Biochemist: The target is the plasmid maintenance system killer protein from Bacillota: MKIIFKNRKLENECLNPKITTRRYGVKMSLKIKQRIVEIRAADTVEQLVEFSIGRCHPLHGSRMGEYAVDLVHPFRMVFTKVNGVSKTVCIIEIVDYH

The starting antibody Fv, numbered sequentially along each chain, is: VH: QVQLQESGPGLVKPSETLSLTCTVSGFSVSESFWHWVRQAPGKGLEWLGVILSGGEPKYNTPFTSRLTISVDTSKNQFSLKLSSVTAADTAVYYCARLSFLEGTHWGQGTLVTVSS VL: EIVLTQSPDFQSVTPKEKVTITCRASQSISENLHWYQQKPDQSPKLLIKHASTLASGIPSRFSGSGSGTDFTLTINSLEAEDAATYYCQQYLYLPPTFGQGTKLEIK

Computed backbone of the complex, before any changes:
Amino acid sequence: MKIIFKNRKLENECLNPKITTRRYGVKMSLKIKQRIVEIRAADTVEQLVEFSIGRCHPLHGSRMGEYAVDLVHPFRMVFTKVNGVSKTVCIIEIVDYH
Amino acid sequence: QVQLQESGPGLVKPSETLSLTCTVSGFSVSESFWHWVRQAPGKGLEWLGVILSGGEPKYNTPFTSRLTISVDTSKNQFSLKLSSVTAADTAVYYCARLSFLEGTHWGQGTLVTVSS
Amino acid sequence: EIVLTQSPDFQSVTPKEKVTITCRASQSISENLHWYQQKPDQSPKLLIKHASTLASGIPSRFSGSGSGTDFTLTINSLEAEDAATYYCQQYLYLPPTFGQGTKLEIK
């Protein structure tokens, strides 16, 4: 799938190894890279869920229409479908999971 | 240009392990899902399993106890092992990159015969 | 598991005629369906991706349509070289599954 980012700050935090490592450390940098590769390799968000890639699952309630994959505990990467289309996703957040 | 080539023995004895390797060129084995599909003579296509490098493989249910799929990133290859084979495992085996966005790429296929 | 049922299993056709092959899914797969052509002793060749998008290098006489559970491959003016077996394949759900195939012969 194609990946876009909510903003340039998030794009740099996901794609620039120096920035990612400085902010989150080496283990997170490697996991973020792994998730980006996995999302790019998949054809649909439904495949990420079906393959259980990073325990990918839909979110509920106020986050309806969003999906999460695990990073290094307690962090998760959150993304949406662009215009409801499974061909493009938007990474919107790296969030602390409790 | 993504190219896939199967290699391995064409004859395997019953109860032994069928082992095949797919060599990928023109694309990194680390950057896609890779599939194995087989076709018994005169029959339809049967999906066996899939792997992404660094991830857990997924297998079609009848094969979960006998099938192993793995990746060797240093050789840009992925592999299949099917244990405890019988005559029912005689087929043409294909490696493939299956993507609805990018299209599909298939190896030429290799016939594996299970016979004494 | 998603079952794909093709129709017909076999068809003998005169050149220049229109050919229609159908594929019915046991549950909705949206537009997540490929069509393949396979000639004897060859690997499957992608004809149509995502139900209706013509694959690179495929003649425009091939077309695909459908969404949900009912899909159609059409060959508008059959050529002798189109004699082959045709398969549909879904790729939305694991396991990816194939139709049983439709063999076309030329009269």
């Amino acid at each position: 799938m194609k990946i876009i980012f909510k903003n340039r700050k998030l794009e740099n935090e996901c794609l620039n190894p120096k920035i990612t490592t400085r902010r989150y450390g080496v283990k997170m940098s490697l996991k973020i890279k792994q998730r980006i590769v996995e999302i790019r390799a998949a054809d649909t968000v439904e495949q990420l869920v079906e393959f259980s890639i990073g325990r990918c699952h839909p979110l509920h309630g106020s986050r309806m229409g969003e999906y999460a994959v695990d990073l290094v505990h307690p962090f998760r990467m959150v993304f949406t479908k662009v215009n409801g289309v499974s061909k493009t996703v938007c990474i919107i957040e790296i969030v602390d999971y409790h | 240009q993504v190219q896939l080539q199967e290699s391995g023995p064409g004859l395997v004895k019953p109860s032994e392990t069928l082992s095949l390797t797919c060599t990928v060129s023109g694309f990194s084995v680390s950057e896609s899902f890779w599939h194995w599909v087989r076709q018994a003579p005169g029959k339809g296509l049967e999906w066996l399993g899939v792997i992404l490098s660094g991830g857990e493989p997924k297998y079609n249910t009848p094969f979960t106890s006998r099938l192993t799929i793995s990746v060797d990133t240093s050789k840009n290859q992925f592999s299949l092992k099917l244990s405890s084979v019988t005559a029912a495992d005689t087929a043409v085996y294909y490696c493939a990159r299956l993507s609805f966005l990018e299209g599909t790429h298939w190896g030429q296929g290799t016939l594996v015969t299970v016979s004494s | 598991e998603i079952v794909l049922t093709q129709s017909p299993d076999f068809q003998s056709v005169t050149p220049k005629e229109k050919v229609t092959i159908t594929c019915r899914a046991s549950q909705s797969i949206s537009e997540n369906l490929h069509w393949y052509q396979q000639k004897p002793d060859q690997s499957p060749k992608l004809l149509i991706k995502h139900a209706s998008t013509l694959a690179s290098g495929i003649p425009s006489r091939f077309s695909g349509s459908g969404s949900g559970t009912d899909f159609t491959l059409t060959i508008n003016s059959l050529e002798a070289e189109d004699a082959a077996t045709y398969y549909c394949q879904q790729y939305l759900y694991l396991p990816p599954t194939f139709g049983q195939g439709t063999k076309l012969e030329i009269k």

Structural biologist: Every structure and effect on binding here comes from computation, not experiment.

Biochemist: What's the likely effect of the heavy-chain replacements H:S30K, H:K58I and H:L101W together?

Structural biologist: Likely a large loss in binding. In the parent sequence, H:S30 grazes the target's V37, H:K58 rests on its F51, and H:L101 lies against its M1, D43 and K87. The variant has no reliable placement, and no single replacement can be blamed.

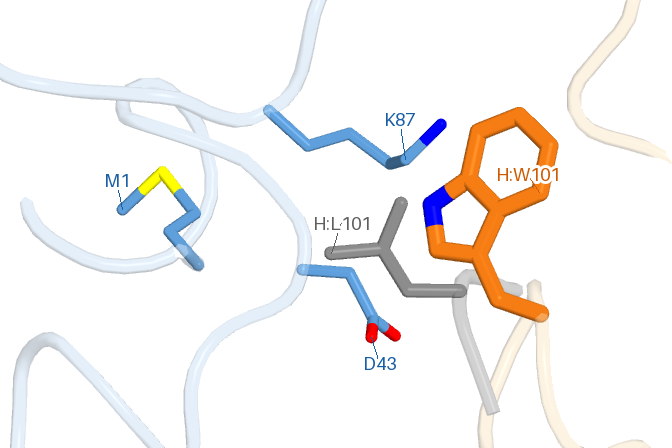
H:L101W beside target M1, D43 and K87, with the old side chain gray, the new one orange and target residues blue. Only one of the repeated predictions is pictured each time, with dashes for its possible hydrogen bonds; the discussion ignores those that don't recur across predictions.

Biochemist: Is H:F100R likely to make the binder stickier?

Structural biologist: No, likely less sticky. In CDR-H3, the backbone of H:F100 hydrogen-bonds to target D43. Arginine instead forms a salt bridge with target E50, and the binder shifts, bringing H:F33 against target Q47. The charge pair apparently cannot make up for the original arrangement.

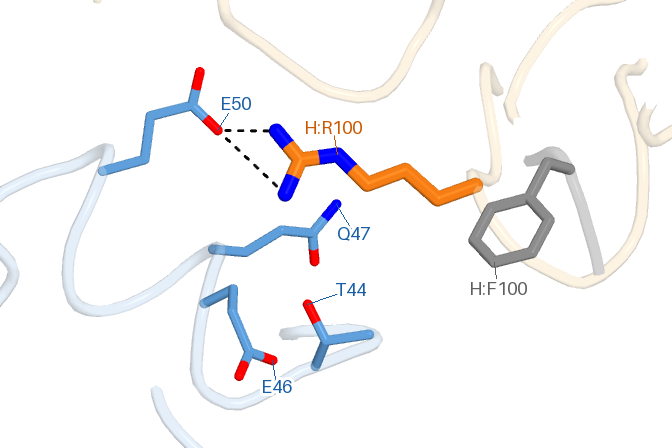
H:F100R near target T44, E46, Q47 and E50, with the old binder laid onto the new pose.

Biochemist: Does H:L101A bind more tightly than the parent sequence?

Structural biologist: No, predicted binding is essentially unchanged. Alanine gives up the packing on target M1 and K87 and only brushes D43, so leucine's contacts seem dispensable.

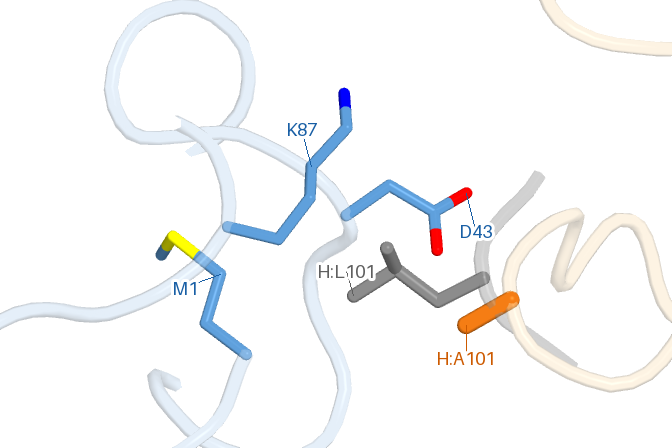
H:L101A with target M1, D43 and K87.

Biochemist: Label H:L98Q and H:F100Y, plus light-chain L:L94N, as gain, loss or neutral.

Structural biologist: A large predicted loss. Originally, H:L98 skims target D43, H:F100 bonds to it, and L:L94 covers target E50 and F51. No dependable complex emerges afterward. Replacing two leucines with polar amides may disrupt packing, but their effects aren't separated from the tyrosine's.

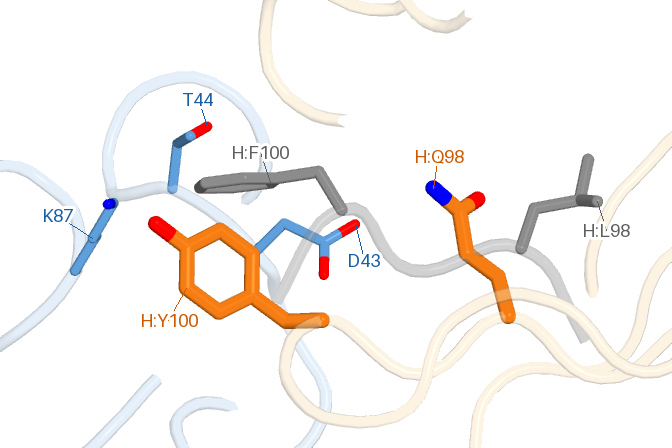
H:F100Y and H:L98Q near target D43, T44 and K87, with the variant laid onto the earlier pose.

Biochemist: I'm curious whether H:L98V, H:F100Y and L:L94T leave the target bound more firmly.

Structural biologist: No, far less firmly in the prediction. Shorter, branched residues replace those leucines near target D43, E50 and F51, and the binding arrangement is again uncertain. Both variants share H:F100Y, but neither isolates it.

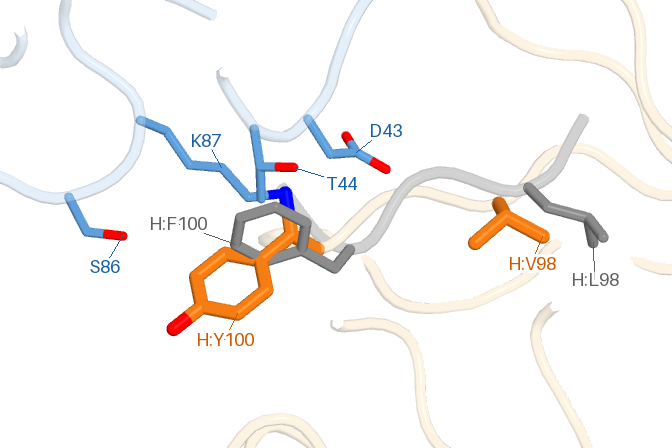
H:F100Y and H:L98V with target D43, T44, S86 and K87.

Biochemist: What's the likely effect of H:L52F, H:L101D and L:Y93A?

Structural biologist: Likely no real change. H:F52 keeps leucine's packing on target E38, and L:A93, like tyrosine, hardly reaches target E50. H:D101 puts a negative charge beside target D43, while H:K58 gains a hydrogen bond to the target's E50 backbone. Repulsion and bonding may offset each other.

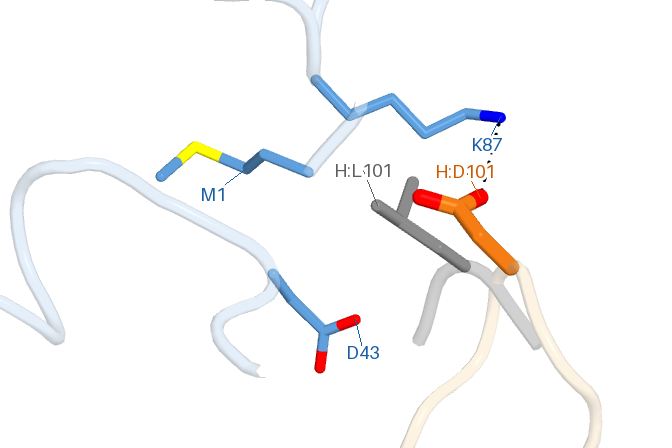
H:L101D with target M1, D43 and K87.

Biochemist: Is H:S99I likely to make the binder stickier?

Structural biologist: No, likely less sticky. Serine hydrogen-bonds to target D43, whereas isoleucine has no hydroxyl and merely grazes it. H:L101 gains a backbone bond to that aspartate, but H:V50 leaves target F51. A small hydrogen-bond donor seems better suited here.

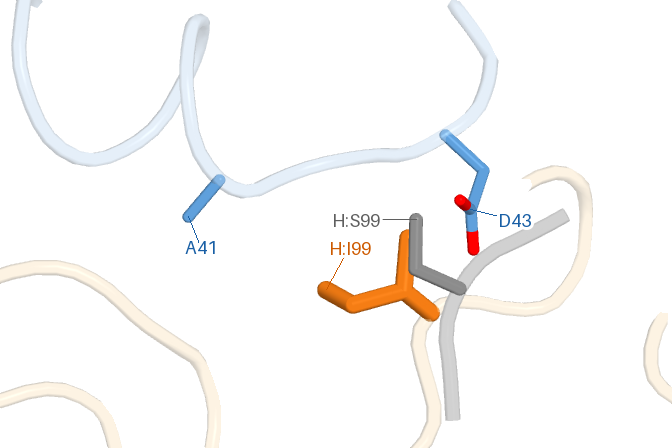
H:S99I with target A41 and D43.

Biochemist: Does H:L52R bind more tightly than the parent sequence?

Structural biologist: No, predicted binding is far weaker. This CDR-H2 leucine lies against target E38, so arginine might seem a natural partner, yet the variant cannot be placed with confidence. Perhaps the nonpolar surface nearby accommodates a long, charged side chain poorly.

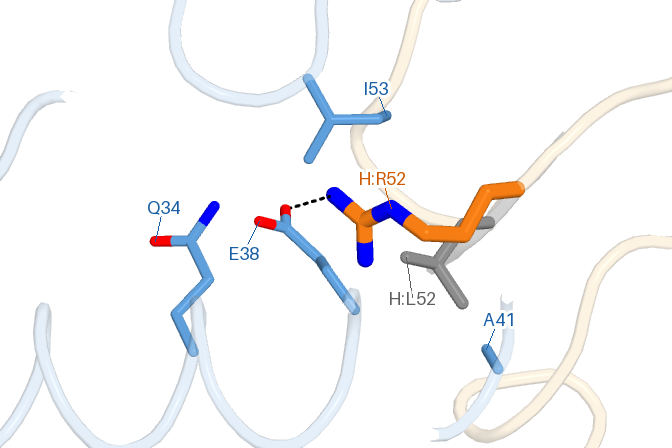
H:L52R with target Q34, E38, A41 and I53.

Biochemist: Is H:K58M a gain, a loss or neutral?

Structural biologist: A large predicted loss. Lysine lies against target F51. Methionine has similar reach but yields no trustworthy complex, suggesting that the charged, hydrogen-bonding tip matters too.

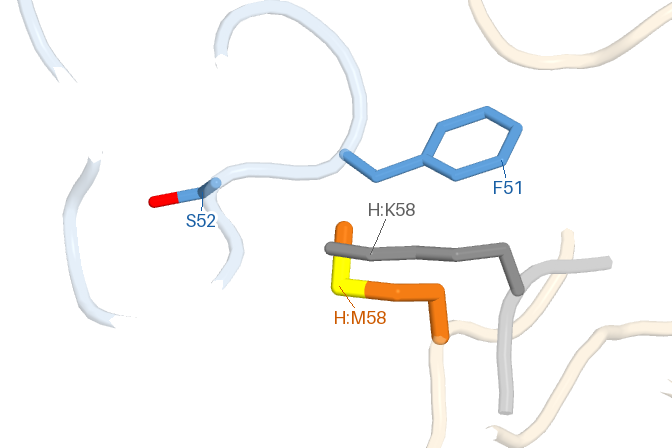
H:K58M with target F51 and S52.

Biochemist: I wonder whether H:K58F holds the target more firmly.

Structural biologist: No, the computed hold is far weaker. A ring could in principle stack on target F51, but no convincing arrangement appears. Every hydrophobic replacement tried here fares badly, consistent with a need for lysine's amino group.

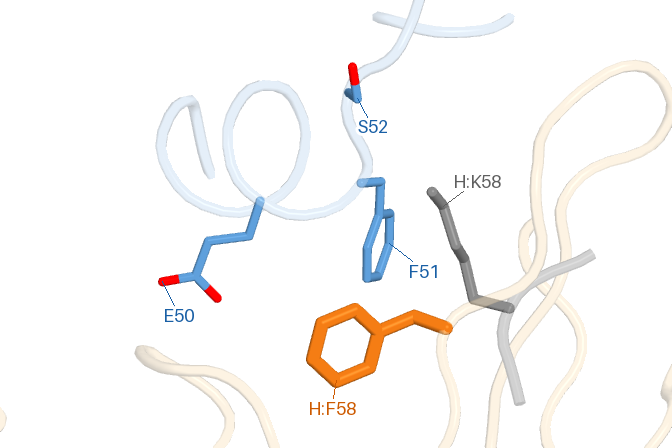
H:K58F with target E50, F51 and S52.

Biochemist: What's the likely effect of H:E31W?

Structural biologist: Likely a loss in binding. This CDR-H1 glutamate lightly touches target V37 and A41, while tryptophan packs against V37. That added contact doesn't explain the decline.

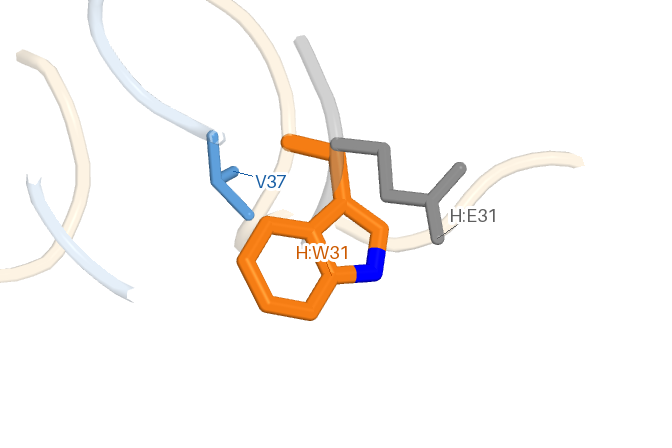
H:E31W with target V37.

Biochemist: Is L:L92H likely to make the binder stickier?

Structural biologist: No, likely less sticky. In CDR-L3, histidine retains the packing on target E46 and adds a backbone hydrogen bond to T44. Neighbors gain contacts too, but H:F33 loses target F51 and L:L94 loses target E50, which may outweigh the additions.

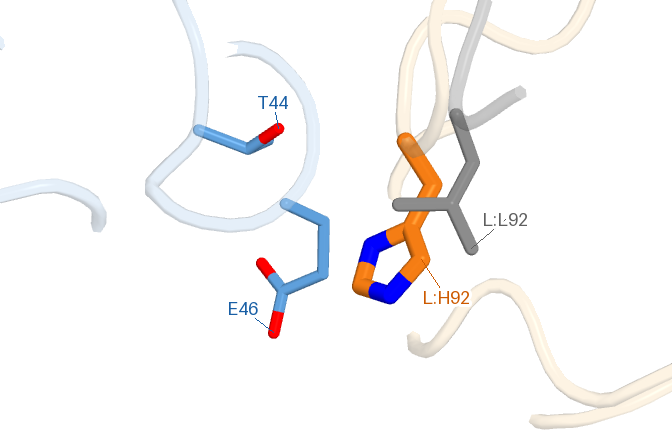
L:L92H with target T44 and E46.

Biochemist: Does the variant with H:S53T, H:F100G and H:L101I bind more tightly?

Structural biologist: Yes, it is predicted to, and it replaces the starting design as the parent sequence. H:G100 keeps the backbone bond to target D43 without a ring. H:I101 packs against target D43 and K87, though not M1, and H:T53, like serine, makes no lasting contact.

Elsewhere, L:N32 hydrogen-bonds to target K87, the L:L92 backbone bonds to target T44, and L:Y93 meets target E46, while L:L94 leaves target E50. A less bulky CDR-H3 may let the light chain settle better, but no replacement earns the credit alone.

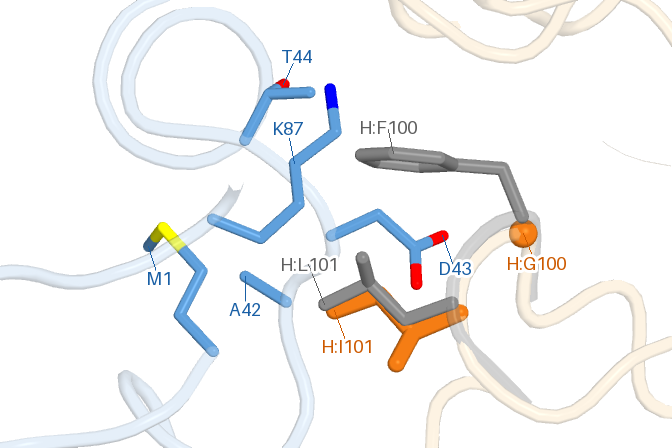
H:L101I and H:F100G with target M1, A42, D43, T44 and K87.

Biochemist: Label H:L52F on this parent sequence as gain, loss or neutral.

Structural biologist: Neutral, by prediction. Phenylalanine extends the packing from target E38 to V37 and A41, and H:E31 also settles against target V37. The broader contact brings no evident benefit, so leucine stays.

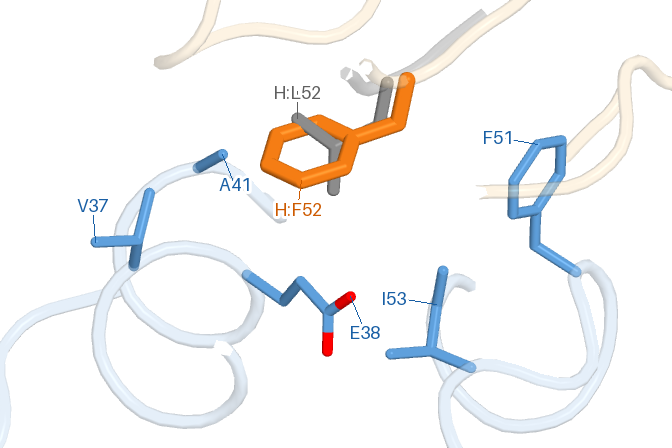
H:L52F with target V37, E38, A41, F51 and I53.

Biochemist: I'm curious whether H:P57T leaves the target bound more firmly.

Structural biologist: Yes, more firmly as modelled, and it joins the parent sequence. Neither residue touches the target consistently, so removing proline's constraint may let CDR-H2 adjust. H:L52 moves from target E38 to the hydrophobic F51 and I53, a better chemical match, and H:T53 reaches target V37. In exchange, H:V50 leaves target F51 and L:N32 loses its bond to target K87.

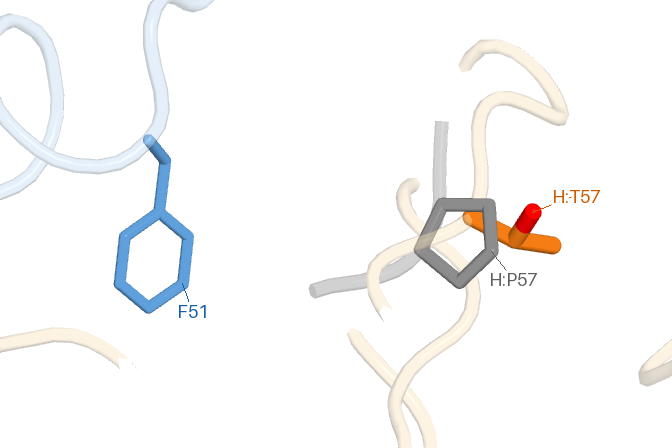
H:P57T with target F51.

Biochemist: What's the likely effect of H:F33L?

Structural biologist: Likely a large loss in binding. The CDR-H1 ring spans target A41, A42, F51 and I53, whereas leucine only brushes A41. The binder shifts, H:L52 loses its hydrophobic partners, and H:S99 loses its bond to target D43. The ring appears to anchor the surrounding interface.

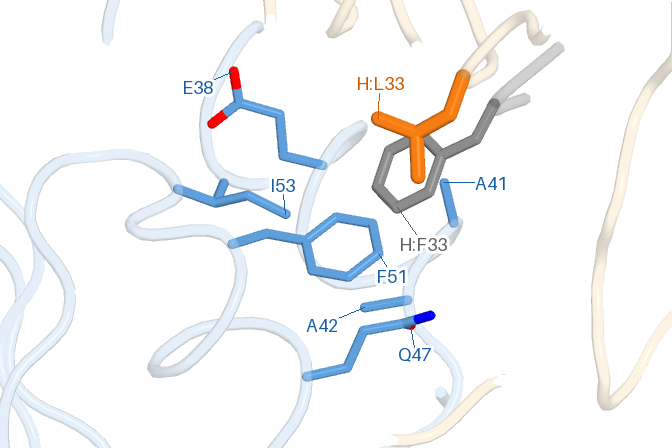
H:F33L with target E38, A41, A42, Q47, F51 and I53.

Biochemist: Is H:G54H likely to make the binder stickier?

Structural biologist: Yes, likely stickier, and it is kept. Glycine scarcely reaches target Q34 and E38, while histidine packs against Q34. Its polar ring plausibly suits this helical glutamine, adding contact without displacing others.

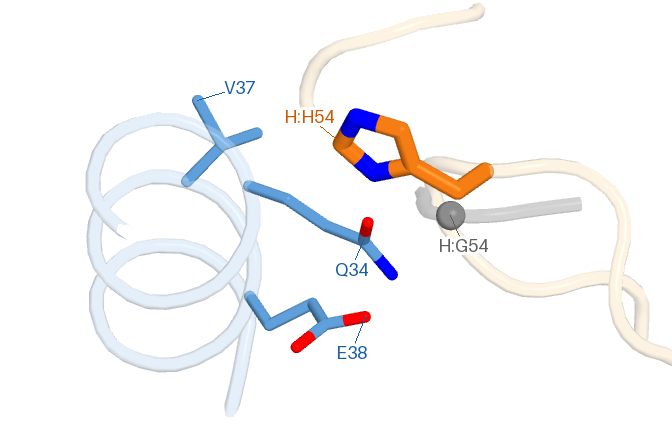
H:G54H with target Q34, V37 and E38.

Biochemist: Which variant ranks best overall?

Structural biologist: The one carrying H:S53T, H:G54H, H:P57T, H:F100G and H:L101I, predicted to bind far better than the start: VH: QVQLQESGPGLVKPSETLSLTCTVSGFSVSESFWHWVRQAPGKGLEWLGVILTHGETKYNTPFTSRLTISVDTSKNQFSLKLSSVTAADTAVYYCARLSGIEGTHWGQGTLVTVSS VL: EIVLTQSPDFQSVTPKEKVTITCRASQSISENLHWYQQKPDQSPKLLIKHASTLASGIPSRFSGSGSGTDFTLTINSLEAEDAATYYCQQYLYLPPTFGQGTKLEIK

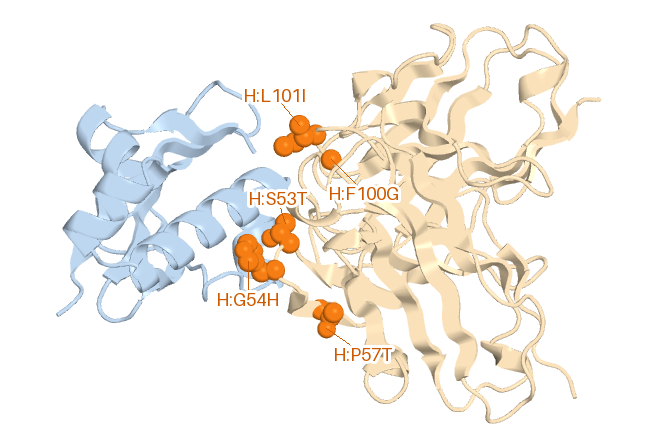
The final complex, with the target pale blue, the binder pale orange and side chains that differ from the start as orange spheres.

Biochemist: What does this target want from a binder?

Structural biologist: The predictions favor an aromatic H:F33 on the target's A41, A42, F51 and I53 patch, with hydrophobic H:L52 alongside. They favor lysine at H:58, which in the final design both packs against target F51 and hydrogen-bonds to its backbone. Target D43 takes hydrogen bonds from H:S99 and the backbone of H:100, where glycine suffices, while H:101 is more tolerant.

Around that core, they favor threonine over proline at H:57, H:T53 against target V37, and H:H54 against target Q34. L:Y91 through L:L94 lay aromatic and aliphatic side chains across target D43, E46, E50 and F51.

They disfavor leucine at H:33, hydrophobic replacements at H:58 or H:99, arginine at H:52 or H:100, tryptophan at H:31 and histidine at L:92. An added contact alone is no assurance of better predicted binding.